Editing a minibinder against a sulfite reductase FAD-binding domain

The target was the FR-type FAD-binding domain of the sulfite reductase [NADPH] flavoprotein alpha-component from Vibrio parahaemolyticus serotype O3:K6.

Target sequence: QNPYTATLLTSQKITGRDSGKDVRHIEIDLDGSGLTYQPGDALGVWYENSSELASDILGKVGLSGVETVDVDGESLSIHSALVSKFEITTSNPQLVAKFAELSGSKKLQKLAEDKDKLREYSANTQIVDVFAEKKTKLTADELVGLLRRLTPRLYSIASSQAEVDEEVHLTVGLVEYDHNDEKRYGGASSFLAQRLEEGGDVKVFVEHNNNFKLP

Starting binder: QEELEEFLEEFGNAEDMDVEELEKAVEKVFEAIEKNEKYRKKPEVYNDFMELIWRVVRLLKRKREQ

The predicted pose of the binder on its target:
């Protein structure tokens, strides 16, 4: 898919100022794109990870961030690769099991022996917190070998093009939760809610849902 | 579907709600979606919730400008 580089017009918190929930109304300008959509279609959003989170992960595995890796035929610093190319928030059973081997963590090795516990742990623990289980030096290649590639996040399109013309509107809840008294965030939702500024570029595409259409 | 109908009834009087009431209403609907995995797995229901929120948000924006 060849995404269109669109402009963020509006990012507005629609929950109250004192609310602990951050839900955003997002308006994105599609003028010039030729993109069309129907109610029930999704907007695919390419996003970048937090630079701060990338640095935290590198610290956990003994990397400075200047080490290079090759991704898609391009040489990047490992820090840039974490920001733009890899999934660094959501963990998975395969990552946890492989890190258990690389780290020698007996806690994680025991988890990996019980498929249901491994799945539950992976669903509730972000990658940075998996790596916090045992201080472990990895090479940059070992780190990227644990990671899945970043994929776009699909958001249900809330708007009707008949009503908003060349714009697309989303309602995005900031995914956040606590882990050991530290806040953790979803990658795409935090990008849209916290890191992308109004007027900024966002790469998008329309994914049509031919199985469901509003009348 | 039953929960969506309850929200639609509640929001039938959204024009009469003040800014704070509308903000809490949006939060309530979003929490219901987050807590109920079934809605996230049924695109038709999820999209109906998103359209409901969108209508309320446009009203909220208008009221905040007043």
């Amino acid at each position: 898919q060849n995404p269109y580089t669109a402009t963020l017009l509006t990012s507005q918190k629609i929950t109250g100022r004192d609310s602990g929930k951050d839900v955003r109304h997002i308006e994105i300008d599609l003028d010039g794109s030729g993109l069309t959509y129907q109610p029930g279609d999704a907007l695919g959003v390419w996003y970048e990870n937090s630079s701060e989170l990338a640095s935290d992960i590198l610290g956990k595995v003994g990397l400075s961030g200047v080490e290079t890796v090759d991704v898609d035929g391009e040489s990047l610093s490992i820090h840039s690769a974490l920001v733009s190319k890899f999934e660094i928030t959501t963990s998975n059973p395969q990552l946890v099991a492989k890190f258990a081997e690389l780290s020698g963590s007996k806690k994680l090795q025991k988890l990996a022996e019980d498929k249901d516990k491994l799945r539950e742990y992976s669903a509730n623990t972000q990658i940075v917190d998996v790596f916090a289980e045992k201080k472990t030096k990895l090479t940059a290649d070992e780190l990227v070998g644990l990671l899945r590639r970043l994929t776009p996040r699909l958001y249900s399109i809330a708007s009707s093009q008949a009503e908003v013309d060349e714009e697309v509107h989303l309602t995005v809840g900031l995914v956040e939760y606590d882990h050991n008294d530290e806040k953790r965030y979803g990658g795409a939702s935090s990008f849209l809610a916290q890191r992308l500024e109004e007027g900024g570029d966002v790469k998008v595409f329309v994914e049509h849902n031919n199985n469901f259409k509003l009348p | 579907q039953e929960e969506l109908e309850e929200f639609l009834e509640e929001f039938g009087n959204a024009e009469d709600m003040d800014v704070e009431e509308l903000e809490k209403a949006v939060e309530k609907v979003f929490e219901a979606i987050e807590k109920n995995e079934k809605y996230r797995k049924k695109p038709e229901v999820y999209n109906d919730f998103m359209e409901l929120i969108w209508r309320v948000v446009r009203l909220l924006k208008r009221k905040r400008e007043q």

All structures and outcomes here were predicted by a model, and none was checked experimentally.

1. Leu60Phe probably left the binder holding the target less tightly, by prediction. Leu60, in the binder's fourth helix, had rested against target Ile14. The variant could not be placed reliably, so poor accommodation of the larger ring is only an inference.

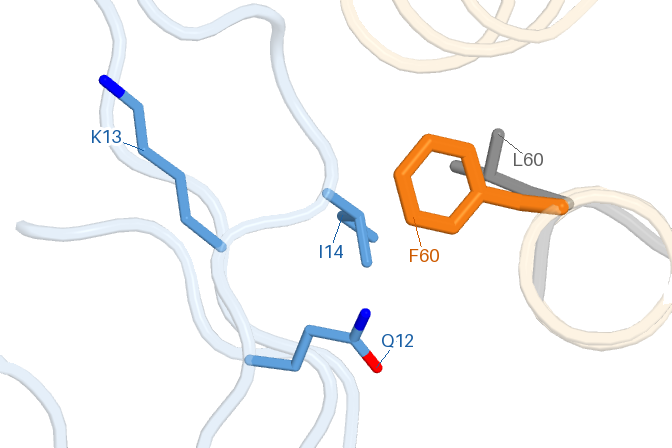
Leu60Phe overlaid on the earlier pose near target Gln12, Lys13 and Ile14, with the old side chain gray, the new one orange and target residues blue. Here and below, any dashes link polar atoms that lie close in one sampled model; a bond that most other predictions lack is treated as absent in the text.

2. The model suggested that Glu27Lys left affinity far lower than before. From the second helix, binder Glu27 had touched target Thr15 and Lys21 and hydrogen-bonded to Ser19. The new pose was uncertain, but lysine would remove a hydrogen-bond acceptor and bring positive charge beside Lys21.

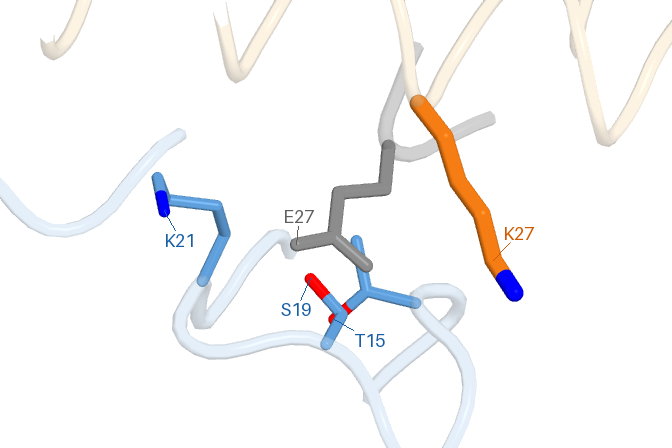
Glu27Lys with target Thr15, Ser19 and Lys21.

3. After Glu34Tyr, predicted binding was reduced. Glu34, further along the second helix, had formed a salt bridge with target Lys21. A neutral tyrosine cannot keep that pairing, a plausible cost, although its own contacts were unresolved.

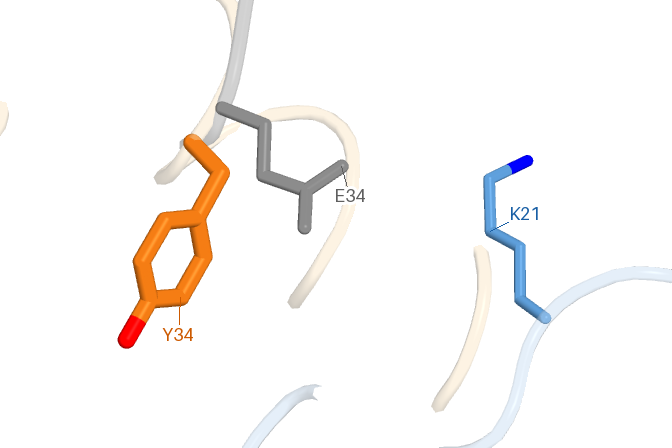
Glu34Tyr with target Lys21.

4. Leu60Gly with Arg64Leu probably loosened binding greatly in the model. These fourth-helix residues had supplied a contact with target Ile14 and a hydrogen bond to the Lys13 backbone. Glycine offers no side chain and leucine no side-chain donor, but no dependable pose emerged and the effects could not be separated.

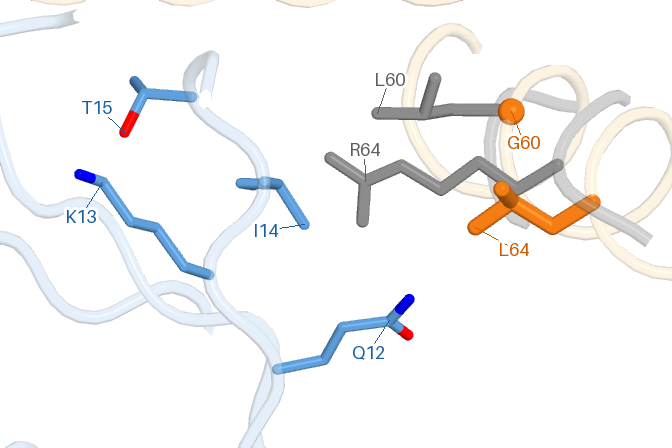
Arg64Leu and Leu60Gly overlaid on the earlier pose, with target Gln12, Lys13, Ile14 and Thr15.

5. The model put affinity lower after Arg58Lys and Lys61Ala. In the fourth helix, Arg58 had formed a salt bridge with target Glu163, and Lys61 another with target Glu27. The variant's placement was doubtful. Lysine kept the charge at 58 while alanine removed it at 61, though either edit could have contributed.

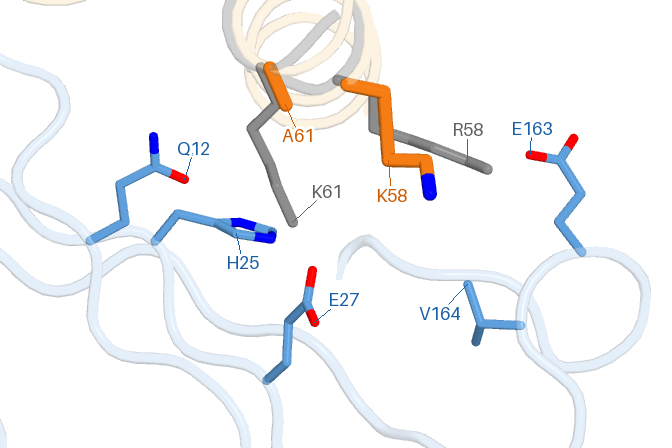
Arg58Lys and Lys61Ala with target Gln12, His25, Glu27, Glu163 and Val164.

6. Computed binding after Glu27Met and Phe30Gly was sharply reduced. Phe30, in the second helix, had covered target Val23, Thr171, Val172 and Gly173. Glycine would uncover that patch and could destabilize the helix, while methionine would forfeit the carboxylate that bonded to target Ser19. Without a trustworthy pose, these remained inferences.

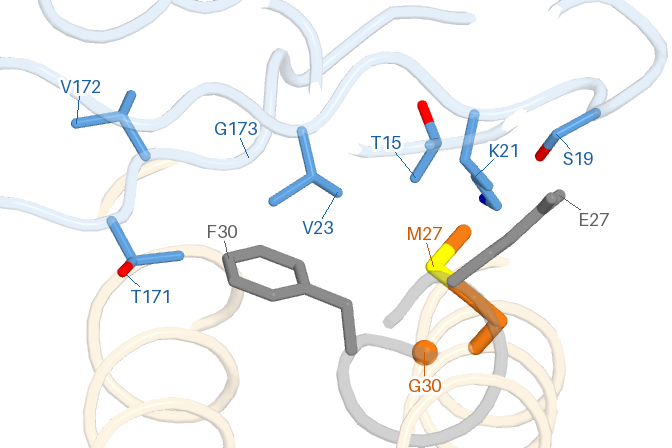
Glu27Met and Phe30Gly with target Thr15, Ser19, Lys21, Val23, Thr171, Val172 and Gly173.

7. Glu27Met alone was predicted to leave the binder holding less tightly. Its pose was also unsettled, but a nonpolar chain presumably could not replace glutamate beside target Ser19 and Lys21. The drop was smaller than in trial 6, implying that Phe30Gly had added a cost there.

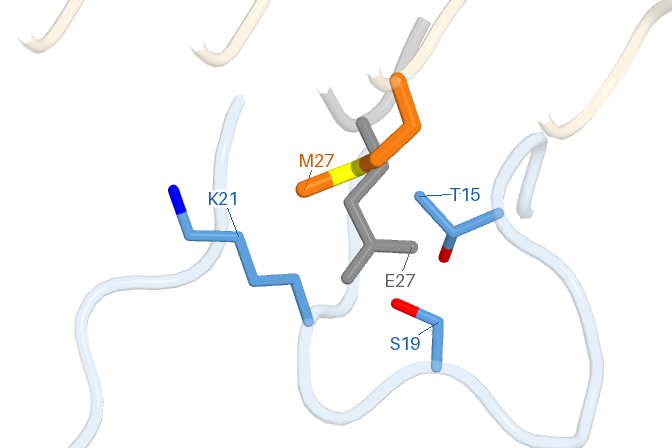
Glu27Met with target Thr15, Ser19 and Lys21.

8. The model suggested that Glu23Asp with Glu31Val left affinity far lower. On the second helix, Glu23 had lain against target Thr15 and Gly16, and Glu31 against Lys21. Aspartate shortens the reach, while valine drops the charge and suits helices less well. The complex was too uncertain to show which mattered.

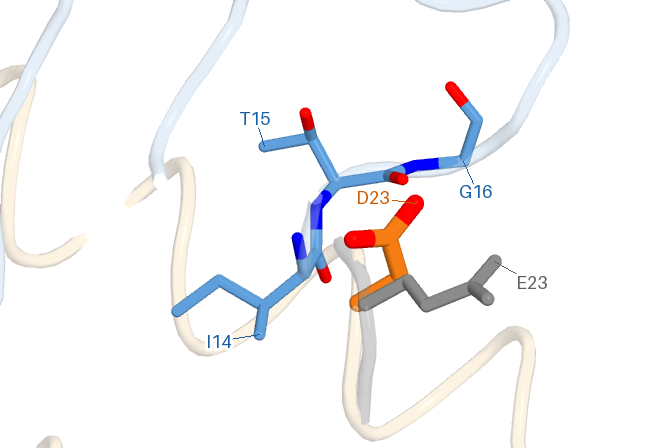
Glu23Asp overlaid on the earlier pose, with target Ile14, Thr15 and Gly16.

9. With Lys61Arg, predicted binding improved, and the variant became the parent sequence. Arginine kept the salt bridge to target Glu27, added a hydrogen bond to Gln12 and lay against Gln12 and His25. Its broad guanidinium group seemed to engage more of these strands than lysine had. Binder Arg64 gained a hydrogen bond to the target Ile14 backbone, while binder Glu23 and Leu60 lost their contacts.

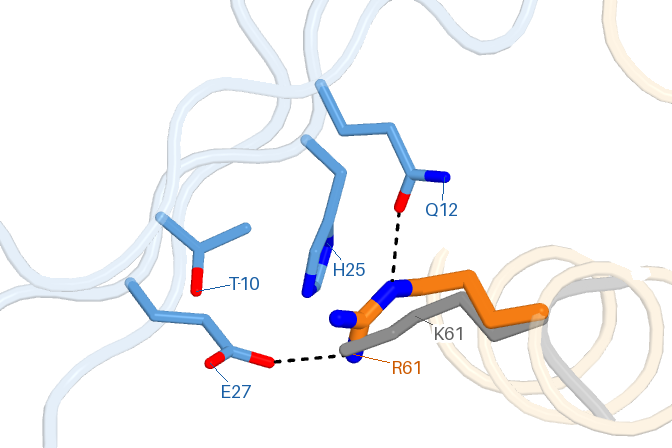
Lys61Arg with target Thr10, Gln12, His25 and Glu27.

10. Glu27Pro probably weakened binding severely, as modelled. No reliable pose was found. Like lysine and methionine, proline lacked the carboxylate that had bonded to target Ser19, and it would also be likely to distort the second helix.

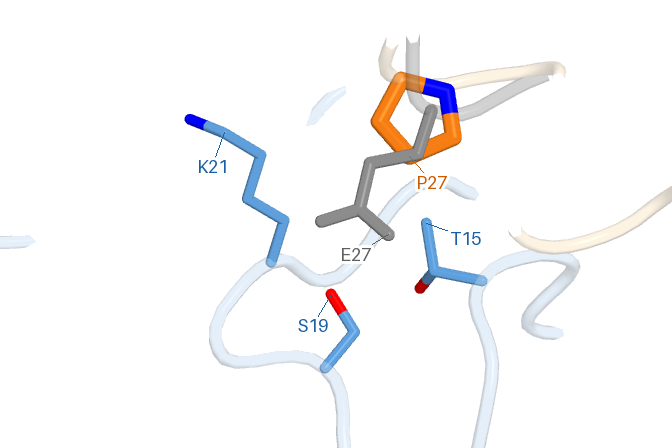
Glu27Pro overlaid on the earlier pose, with target Thr15, Ser19 and Lys21.

11. The model suggested that Tyr46His with Asn47Arg raised affinity, and both were carried forward. Early in the fourth helix, Tyr46 had touched target Ser156 and Leu214, while Asn47 had hydrogen-bonded to Ser156 and the Gly40 backbone. Now His46 made the bond to Ser156, and Arg47 leaned on Pro39. Binder Met50 settled against target Ser156 and Ala158, Glu23 regained Gly16, and Arg55 lost its salt bridge to Glu163. The rearrangement may have seated the helix better, but neither edit was tested alone.

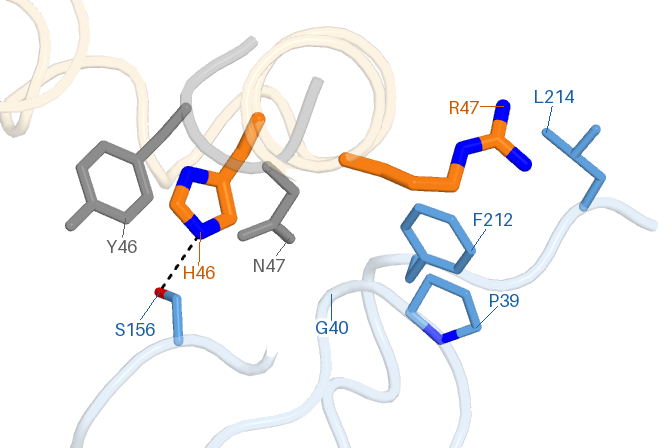
Asn47Arg and Tyr46His with target Pro39, Gly40, Ser156, Phe212 and Leu214.

12. Predicted binding after Glu23Gln and Met50Leu was reduced. Gln23 only grazed target Ile14, Thr15 and Gly16. Leu50 kept target Ser156 but lost Ala158, perhaps lacking methionine's reach. Binder Arg55 recovered its salt bridge, but Glu31 lost one with target Lys21, and Arg61 and Arg64 lost hydrogen bonds to His25 and the Ile14 backbone. The cost could not be assigned to either edit.

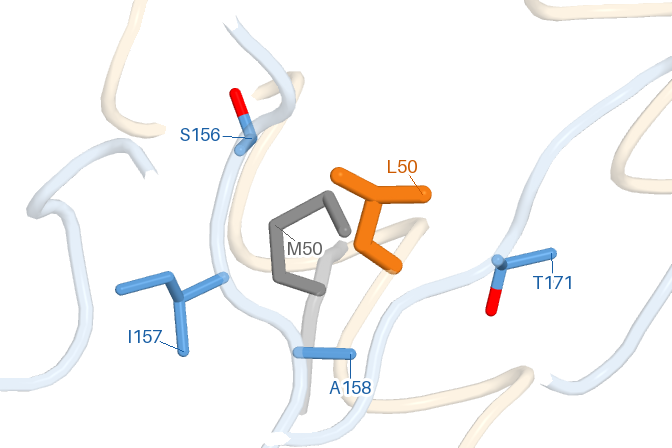
Met50Leu with target Ser156, Ile157, Ala158 and Thr171.

13. Val26Ile was predicted to leave binding about as tight, and was not kept. Either side chain at this second-helix position met target Ile14, so the extra carbon found no new partner. Elsewhere, gains by binder Glu27 and Arg47 may have offset losses by Met50 and Arg61.

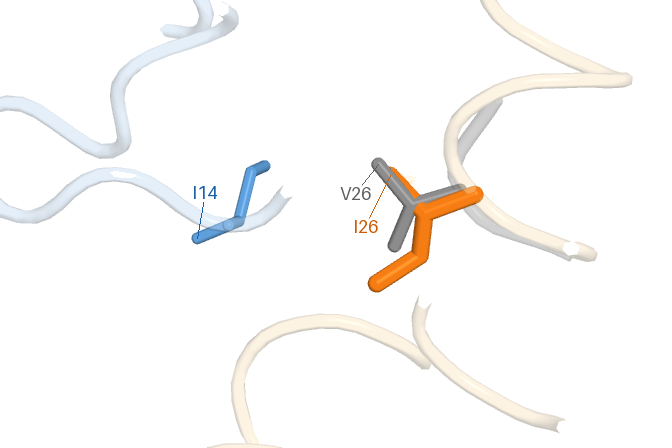
Val26Ile with target Ile14.

14. The model gave higher affinity for Phe11Tyr with Val57Thr, and both entered the parent sequence. Position 11, in the first helix, made no lasting target contact before or after. Thr57, in the fourth, touched target Ile14 and His25 as the similarly shaped valine had. Binder Glu27 gained contact with target Lys21 and Arg61 with Gln12, while Arg64 lost its bond to Ile14. These shifts did not clearly explain the gain or single out an edit.

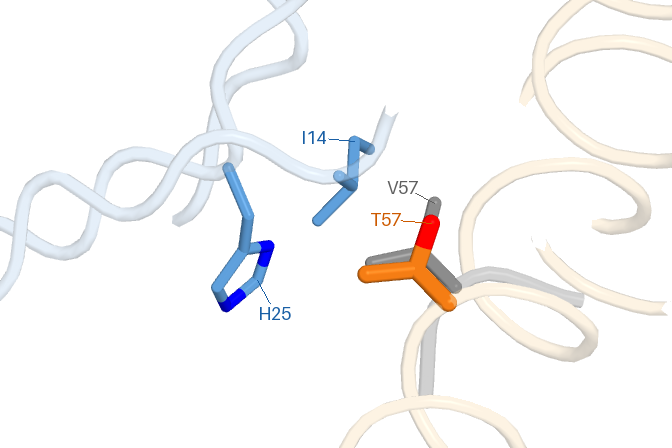
Val57Thr with target Ile14 and His25.

15. After Arg58Gln, computed binding improved, and the edit was retained. Arginine had paired with target Glu163, whereas glutamine merely brushed His25 and His169. The contacts did not account for the gain, but the salt bridge was evidently dispensable in this background.

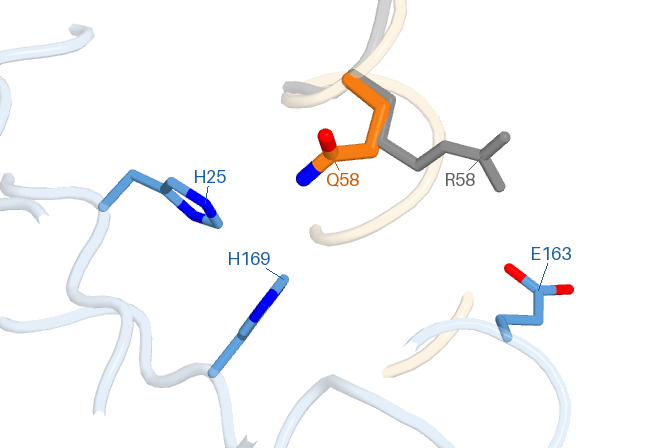
Arg58Gln with target His25, Glu163 and His169.

16. Glu31Asp with Trp54Tyr probably loosened the predicted binding. Asp31 preserved the salt bridge to target Lys21. Tyr54, midway along the fourth helix, kept target Ala158, Ser159 and the hydrogen bond to His169, but no longer reached Glu163 or Val164 as tryptophan had. Binder Arg47 also left target Pro39. The smaller ring was a plausible cause, though it was not isolated.

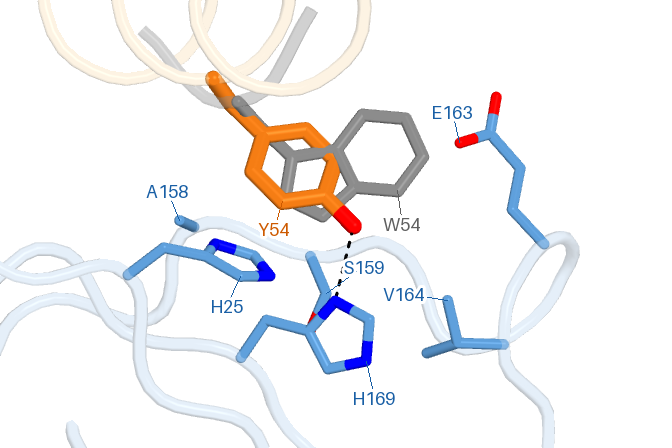
Trp54Tyr with target His25, Ala158, Ser159, Glu163, Val164 and His169.

17. The model suggested that Lys24Arg with Thr57Gln left affinity far lower. Position 24, in the second helix, had no persistent target contact either way. Gln57 still touched target Ile14 and His25, and binder Arg55 regained its salt bridge to Glu163. The contacts left the drop unexplained, although a longer side chain might fit poorly where valine and threonine had served.

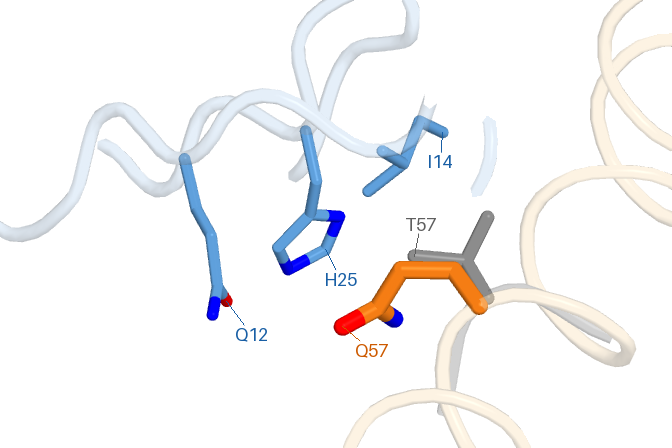
Thr57Gln with target Gln12, Ile14 and His25.

The best design came from trial 15 and carried Phe11Tyr, Tyr46His, Asn47Arg, Val57Thr, Arg58Gln and Lys61Arg. It was predicted to bind far better than the starting binder, with a confidently modelled interface.

Final binder: QEELEEFLEEYGNAEDMDVEELEKAVEKVFEAIEKNEKYRKKPEVHRDFMELIWRVTQLLRRKREQ

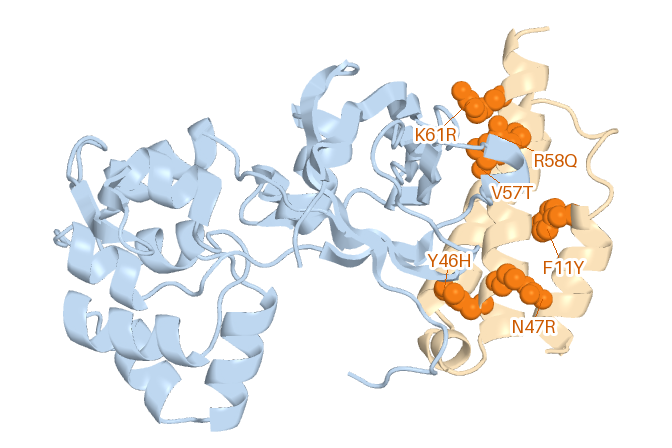
The final complex, with the target pale blue, the binder pale orange and side chains that differ from the start as orange spheres.

The predictions favored two helices, the second and fourth, carrying the interface. On the second, they favored glutamate at binder position 27 beside target Ser19 and Lys21, acidic neighbors at 31 and 34, Glu23 against the Thr15 loop, valine or isoleucine at 26 against Ile14, and Phe30 over Val23 and Thr171.

On the fourth, they favored arginine at 61 across target Gln12, His25 and Glu27, and neutral glutamine at 58. Support from combined edits pointed to His46 with Arg47 near Ser156 and Pro39, methionine at 50, a broad tryptophan at 54 reaching Val164 and His169, and a compact threonine at 57. Leu60 and Arg64 completed the contact with Lys13 and Ile14.

The predictions argued against replacing binder Glu27, removing acidic groups near target Lys21, putting phenylalanine at 60, or introducing glycine or proline into the contacting helices. Salt bridges to target Glu163 did not appear worth pursuing for their own sake.